# Reading a nanobody interface on an HNH nuclease domain

The most distinctive residue of this site is an arginine on one of the target's helices, which the starting nanobody meets with both an aspartate and a tryptophan. Nearby lies a loop carrying two cysteines. The target is a bacterial HNH nuclease domain-containing protein.

Target sequence: MNYKQKYLKHFGYGEQDFVPCEICGKTANGGVHHIKSKGRGGSDNIENLAGLCIGCHNDCHNEILSERDMLYIHKRFMVATTGPMGKKL

Starting nanobody (VHH): EVQLLESGGGLVQPGGSLRLSCAASGRRFSTYAIGWFRQAPGKGREFVATISKDGGNTYYGDSVKGRFTISRDNSKNTAYLQMNSLRAEDTAVYYCAAALGGYPLLDEPGWYDYWGQGTQVTVSS

Predicted complex (target, then binder):
């Protein structure tokens, strides 16, 4: 199972479902982003994968949002969507 | 970190309008979602409105939908709450708040990392 399919399965998104950007809630049309890049040793583990819109994905590449920022944001997204107090999208 | 300061509160008659401002100092205002919450005497903190970091998504509490408009100007490090058709039940201290990310829980006050000190809005005939 590739990392994009792993992401969809973990959050319960179907292949045809709307997938929200973890930052802003727009369509995650920037794809599934590796928070730590593969070239820097980043894994395909869910903790390192974030679905983002094109604009927020560009903010990561332009270093407006740091790797540290994205780890914080993604950890909170996971708590918010899959934890016992999580809110359904 | 960001520091937030609300302004624009005051006394207004029912049916009137006010515009609240949330001025940010510190770093990276454009990376935060901004929310407005309010607290009336003897009540808990109620979600009013929130706006995404780029301004592209807005969300409103049911009690203010259609009457209040949230906006932001990232070049001025400021968010705004335009309050129209004010009612007595809108009387409260209004707080702005900022969250890094936070999209799924934008109506939860515990999701916001930074808070202003509040500005009083009083709607009285």

Every structure and binding effect here is a computed best guess, and none has been measured. Numbering runs sequentially along each chain, with no antibody scheme. Each mutant is made from the best design so far, called the parent.

At the start, binder W111 and D113 hold that arginine, target R76. Elsewhere in CDR3, L100 lies against the same helix and Y103 touches the target's P20–G25 loop. CDR1 and CDR2 add salt bridges.

## 1. L100R and L105F

Think of L100R with L105F as a predicted downgrade. In the parent, binder L100 rests against target D69, Y72 and I73, and binder L105 against target A80 and K87. The mutant has no reliable pose. A charge may suit the partly greasy patch at 100 poorly, though the bulkier F105 could also be responsible.

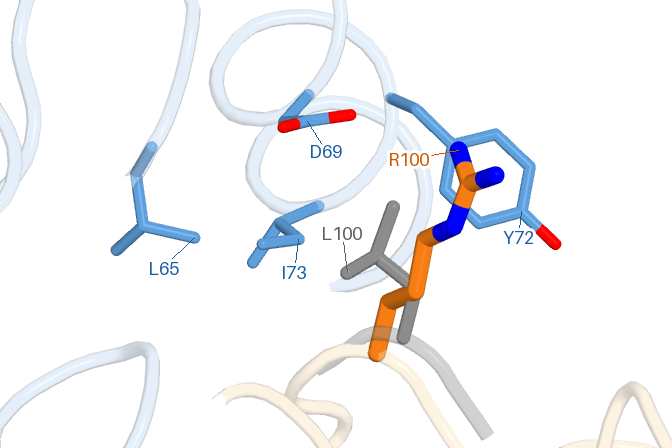
L100R beside target L65, D69, Y72 and I73, with the old side chain gray, the new one orange and target residues blue. Here and below, any dashes link polar atoms that lie close in one sampled model; the text counts only contacts that most of the models share.

## 2. R28K, D54E and L105D

When R28K, D54E and L105D enter the parent, predicted binding weakens. Binder R28 and D54 originally pair with target D69 and K26. Their replacements keep the charges but alter reach, while L105D puts an acid where leucine touched target A80. With the mutant's placement uncertain, the cause stays open.

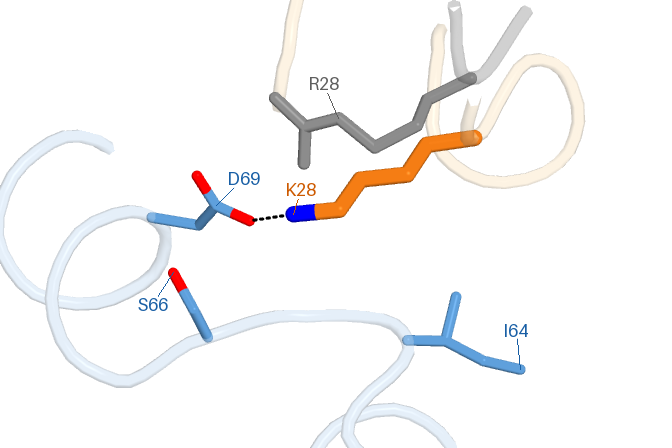
R28K near target I64, S66 and D69.

## 3. T31I, K53H and E108S

Applied together, T31I, K53H and E108S are predicted to help binding. In CDR1, I31 keeps threonine's contact with target L65, using a more hydrophobic side chain. In CDR2, H53 touches target C24, giving up lysine's contacts with I23 and C56 and its salt bridge to D59. Binder position 108 has no lasting partner either way. These contacts don't clearly explain the gain, but all three swaps carry forward.

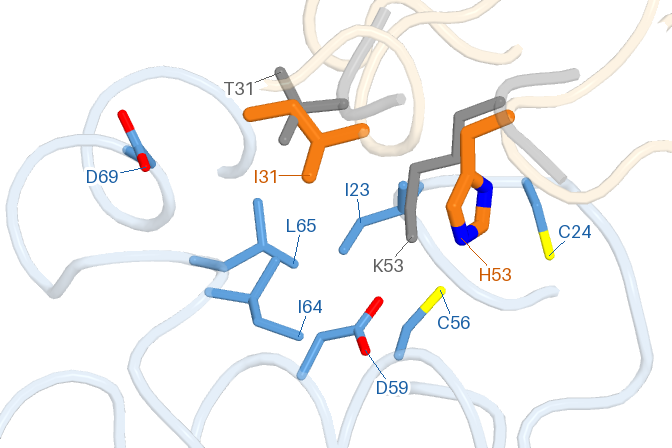
K53H and T31I with target I23, C24, C56, D59 and L65.

## 4. N57D, G101N and D113Y

Think of N57D, G101N and D113Y as a large downgrade in modelled binding. The parent's N57 hydrogen bonds to the target C24 backbone, its G101 grazes target I23 and I73, and its D113 bonds to target Y72 and R76. No trustworthy pose emerges, but tyrosine cannot replace the salt bridge to R76, which is one plausible cost.

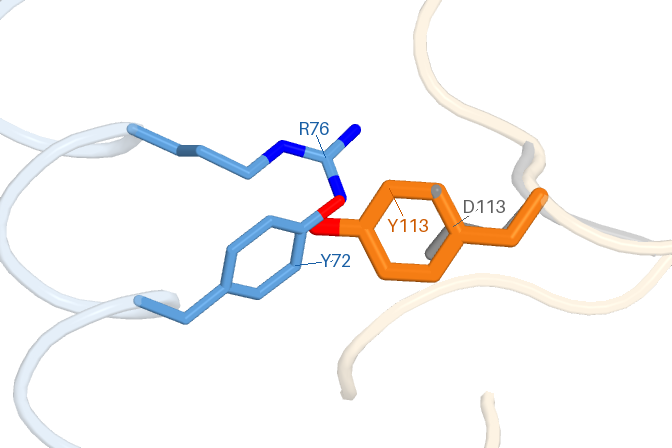
D113Y laid onto the parent's pose, beside target Y72 and R76.

## 5. P104I and D107S

With P104I and D107S in the parent, predicted binding drops sharply. Binder P104 was lying against target T81, K87 and L89, while D107 only brushed K87. The mutant cannot be placed with confidence. Proline restricts the backbone, so this parent may depend on it to shape CDR3.

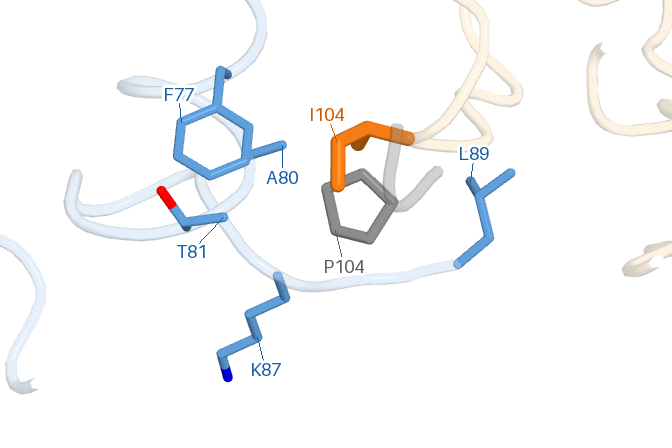
P104I among target F77, A80, T81, K87 and L89.

## 6. G101D and D107E

G101D and D107E are predicted to harm binding. Binder D101 gains a backbone hydrogen bond to target R76, while E107 loses the faint contact with target K87. Since the glycine sat close to target I23 and I73, a carboxylate in that hydrophobic space may cost more than the new bond returns.

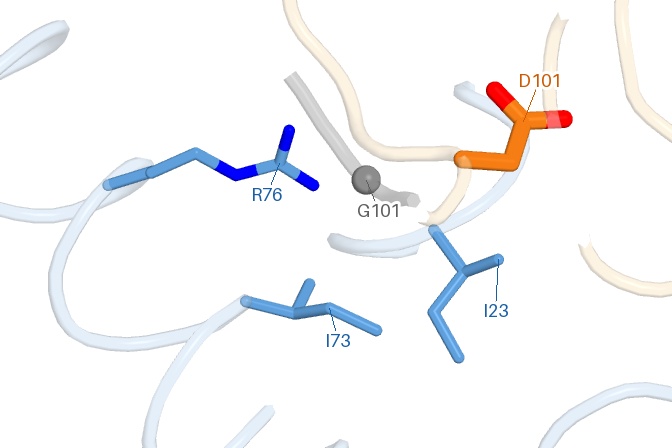
G101D with target I23, I73 and R76.

## 7. L100F and Y112F

Count L100F with Y112F as a major predicted downgrade. The parent's L100 fits against target D69, Y72 and I73, whereas its Y112 hardly reaches target R76. A rigid ring may fit the leucine's space badly, but there is no dependable mutant pose to check.

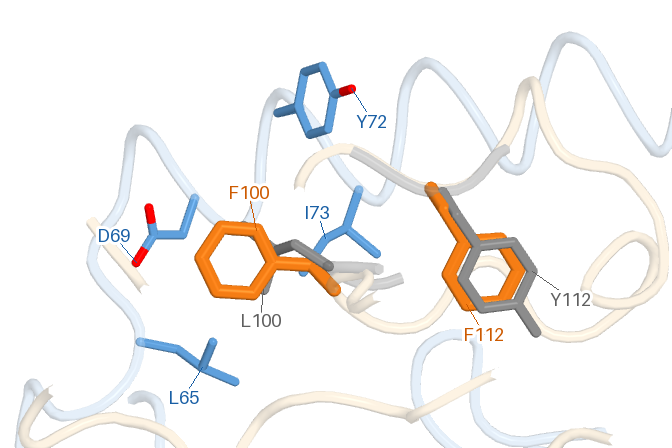
L100F and Y112F, shown with target L65, D69, Y72 and I73.

## 8. H53Y and Y103F

When H53Y and Y103F are introduced, predicted binding improves. Where H53 touched only target C24, Y53 spreads over I23, C56, D59 and L65 and hydrogen bonds to D59. Tyrosine suits such a nonpolar patch with an acidic edge.

Binder Y103 lay against target P20, G25 and F77. F103 instead covers C24 and G25 and pairs its backbone with that of I23. Binder G102 likewise pairs with target E22, suggesting that CDR3 now settles along the loop. Binder G110 gains a backbone bond to target R76, although the salt bridge from binder D54 to target K26 is lost. Both swaps join the parent.

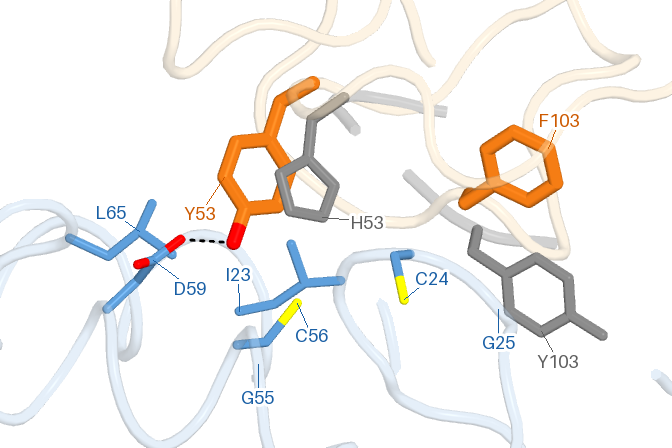
Y103F and H53Y with target I23, C24, G25, C56, D59 and L65.

## 9. I31F, G102S and D107N

Applied to this parent, I31F, G102S and D107N are expected to be very damaging. Binder I31 was touching target L65, G102 was bonded to the target E22 backbone, and D107 had a salt bridge to target K87. The mutant's pose is unresolved. Serine might crowd the close backbone approach that glycine allows, but its effect isn't isolated.

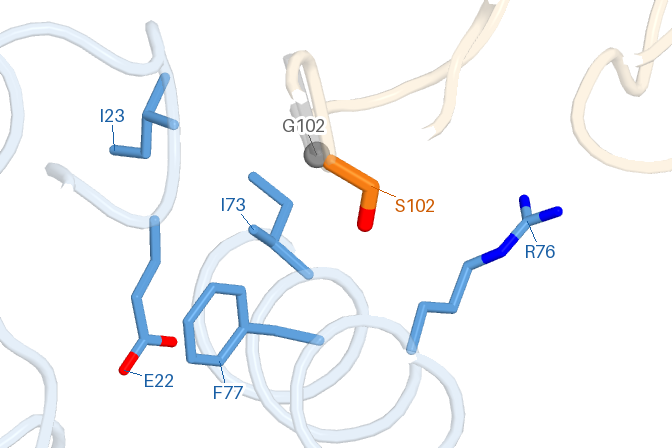
G102S near target E22, I23, I73, R76 and F77.

## 10. N57D, F103Y and D107R

Think of N57D, F103Y and D107R as a steep computed downgrade. Binder D57 still touches target K26 but loses the hydrogen bond to the C24 backbone, perhaps because aspartate lacks asparagine's donor. Binder R107 cannot pair with target K87 and merely skims L89. The pose shifts, and binder positions 102 and 103 lose their backbone bonds to target E22 and I23.

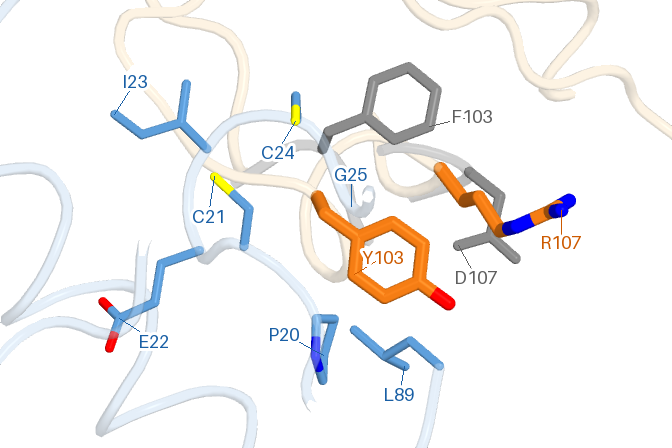
F103Y and D107R with the target's P20–G25 loop and L89.

## 11. R28S and D54E

Once R28S and D54E are in, modelled binding is much weaker. Binder S28 loses the salt bridge to target D69, although binder R27 takes it over. D54 was only grazing target K26, and the longer E54 ends up near target D59, where like charges probably repel. CDR2 also sheds packing against target C24, K26 and D59.

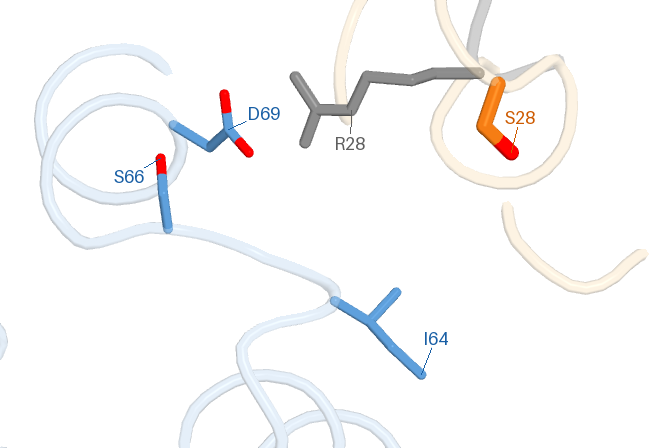
R28S beside target I64, S66 and D69.

## 12. F103Y and D113E

F103Y with D113E is predicted to be strongly detrimental. Binder Y103 still covers target C24 and G25 and adds P20, but the backbone pairing with E22 and I23 disappears again. Binder E113 keeps the hydrogen bond to target Y72 yet touches R76 without a salt bridge, suggesting that length matters here as well as charge.

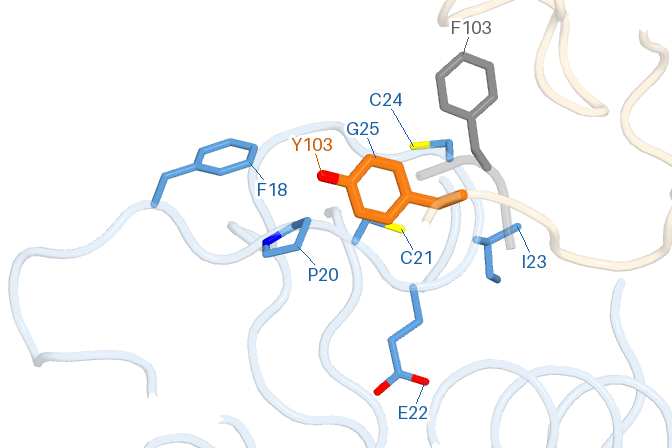
F103Y with target F18 and the P20–G25 loop.

## 13. Y53K and F103Y

Treat Y53K with F103Y as a predicted downgrade. Binder K53 keeps contact with target I23 and C56 and forms a salt bridge to D59, but misses L65. Binder D54 pairs with target K26 again. Meanwhile, Y103 returns to target P20, G25 and F77, and the backbone pairing goes. The recovered salt bridges apparently don't cover the losses.

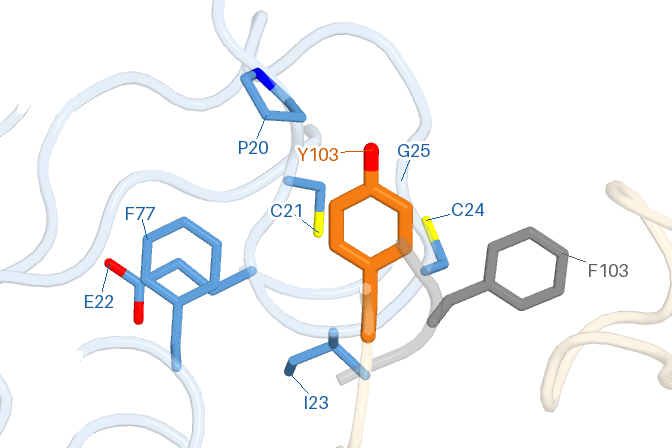
F103Y against the target's P20–G25 loop and F77.

## 14. R28F and D113Q

When R28F and D113Q enter the parent, expected binding falls steeply. Each swap removes a charge used in a salt bridge, from binder R28 to target D69 and from binder D113 to target R76. Losing both is a reasonable explanation, though the mutant has no convincing pose.

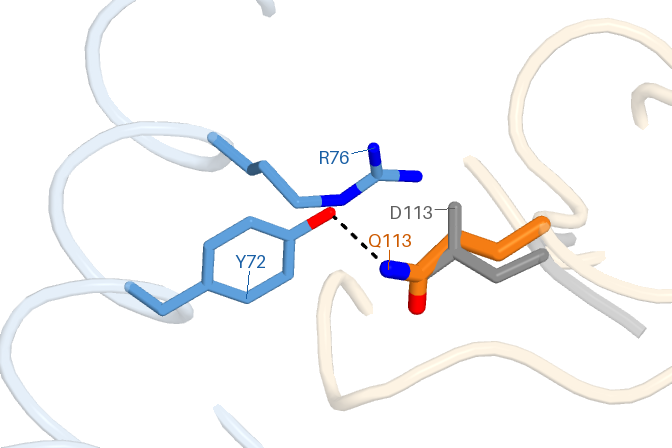
D113Q beside target Y72 and R76.

## 15. R28D and I31L

R28D and I31L are predicted to hurt binding. Binder D28 has no stable contact, as might be expected when an acid replaces the partner of target D69. Binder L31 touches target I64 instead of L65, and binder Y53 also loses L65, so both charge pairing and hydrophobic cover may suffer.

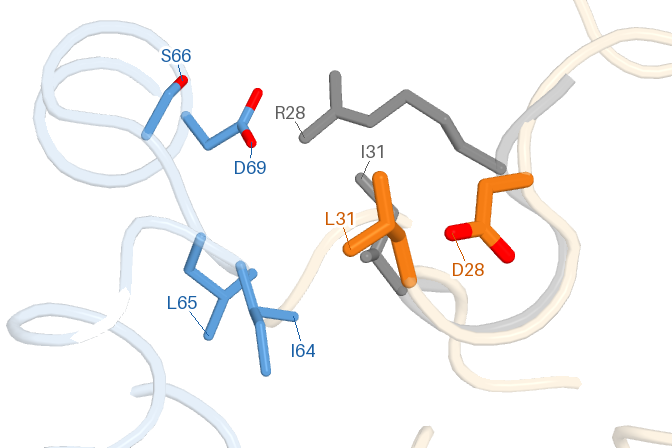
I31L and R28D with target I64, L65, S66 and D69.

## 16. P104I and D107S

Think of P104I with D107S as a predicted upgrade to this parent. Binder I104 keeps proline's contacts with target P20 and L89 and trades G25 for F77, giving it thoroughly hydrophobic surroundings. That may outweigh losing the salt bridge to target K87, as S107 only brushes L89. Binder G110 also loses its bond to target R76. Both swaps carry forward.

The same pair fared badly in mutant 5, and the two parents differ only by H53Y and Y103F. Perhaps the backbone pairing gained with those swaps now holds CDR3 in place without proline.

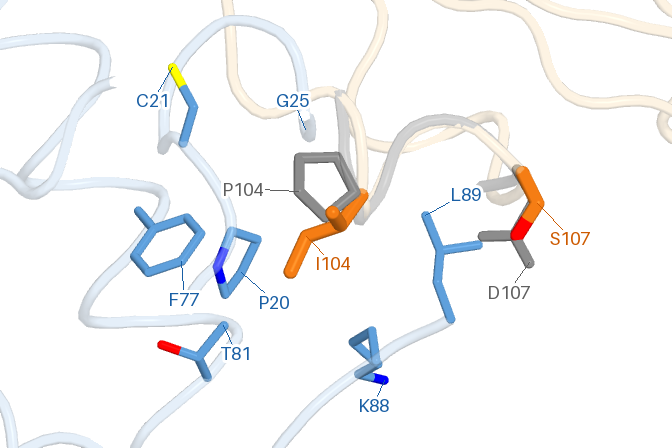
P104I and D107S with target P20, G25, F77, T81 and L89.

## 17. Y53F and W111F

With Y53F and W111F introduced, computed binding is greatly weakened. Binder F53 lacks the hydroxyl that tyrosine offered target D59, and F111 has less surface than the tryptophan that covered target R76 and A80. Either could matter, and the mutant's placement is too uncertain to tell.

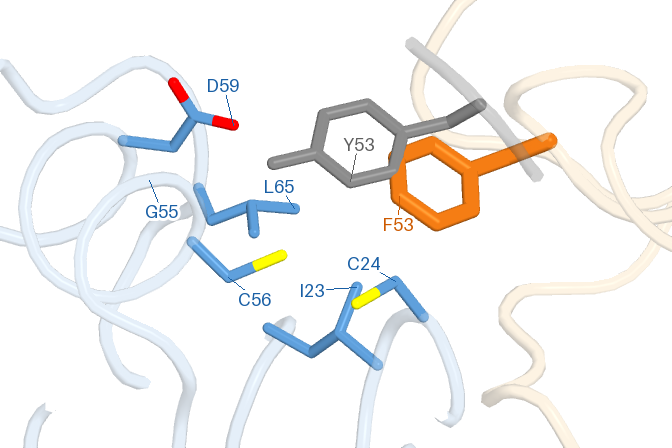
Y53F among target I23, C24, C56, D59 and L65.

## 18. N57T, G101I and S107P

Applied together, N57T, G101I and S107P are predicted to be highly unfavorable. Binder T57 retains the bond to target C24 but leaves K26. I101 leans on target R76, and P107 has no consistent partner. Binder F103 takes over the target E22 backbone bond from G102, and binder I104 loses target P20. Bulk at 101 or proline at 107 may be distorting CDR3.

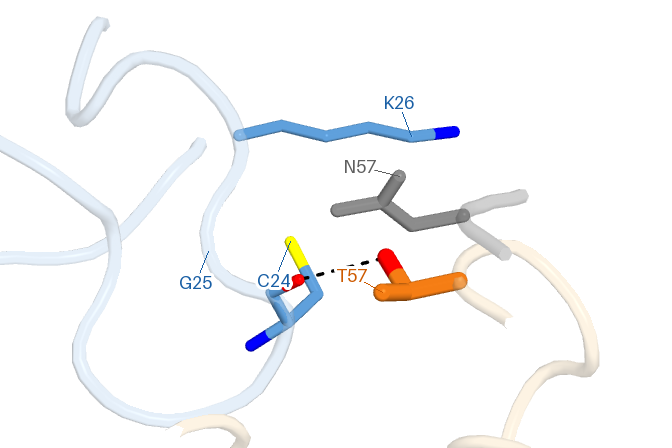
N57T beside target C24, G25 and K26.

## 19. L100M and F103W

Read L100M with F103W as a large predicted downgrade. Binder M100 meets the same target residues as leucine. W103 adds contacts with target P20 and L89 and a hydrogen bond to the C21 backbone, but loses the pairing with I23. Binder I104 and W111 lose target P20 and A80, respectively, so the larger ring may gain its contacts at its neighbors' expense.

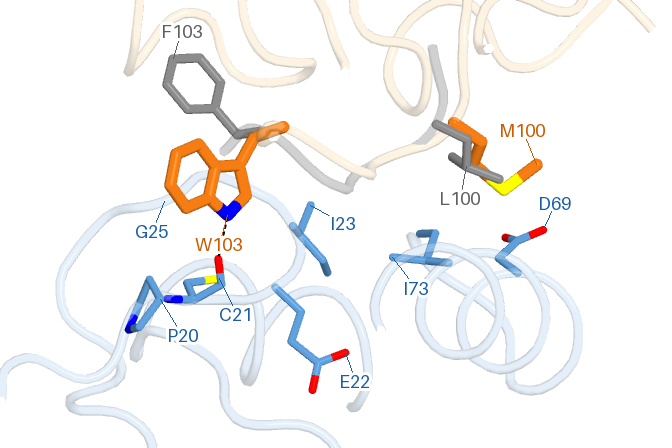
F103W and L100M with target P20, C21, I23, G25, D69 and I73.

## What this target wants

The best design is mutant 16, predicted to bind far better than the start and modelled with a confident interface. It carries T31I, K53Y, Y103F, P104I, D107S and E108S.

Final nanobody: EVQLLESGGGLVQPGGSLRLSCAASGRRFSIYAIGWFRQAPGKGREFVATISYDGGNTYYGDSVKGRFTISRDNSKNTAYLQMNSLRAEDTAVYYCAAALGGFILLSSPGWYDYWGQGTQVTVSS

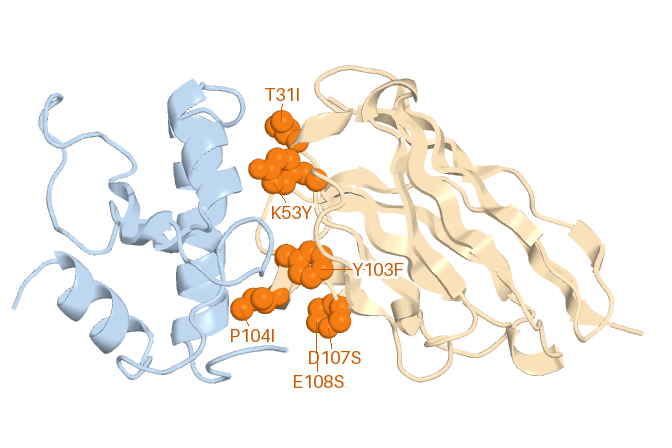
The final complex, with the target pale blue, the binder pale orange and side chains that differ from the start as orange spheres.

The predictions favor a CDR3 that pairs its backbone with target E22 and I23, using glycine at 102 and phenylalanine at 103. With that arrangement present, isoleucine at 104 suits target P20, F77 and L89. Along the target helix, they favor leucine at binder 100, tryptophan at 111 and a short acid at 113 facing R76.

In the other binder loops, the preferred set is arginine at 28 for target D69, isoleucine at 31 for L65, tyrosine at 53 for the patch around D59, and asparagine at 57 for the C24 backbone.

The predictions argue against larger rings at binder 103, side chains on the glycines at 101 and 102, a longer acid at 54, and loss of the charge pairs with target D69 and R76. Since every mutant combines swaps, these preferences are inferences, and a swap rejected in one parent can be worth retesting after its neighbors change.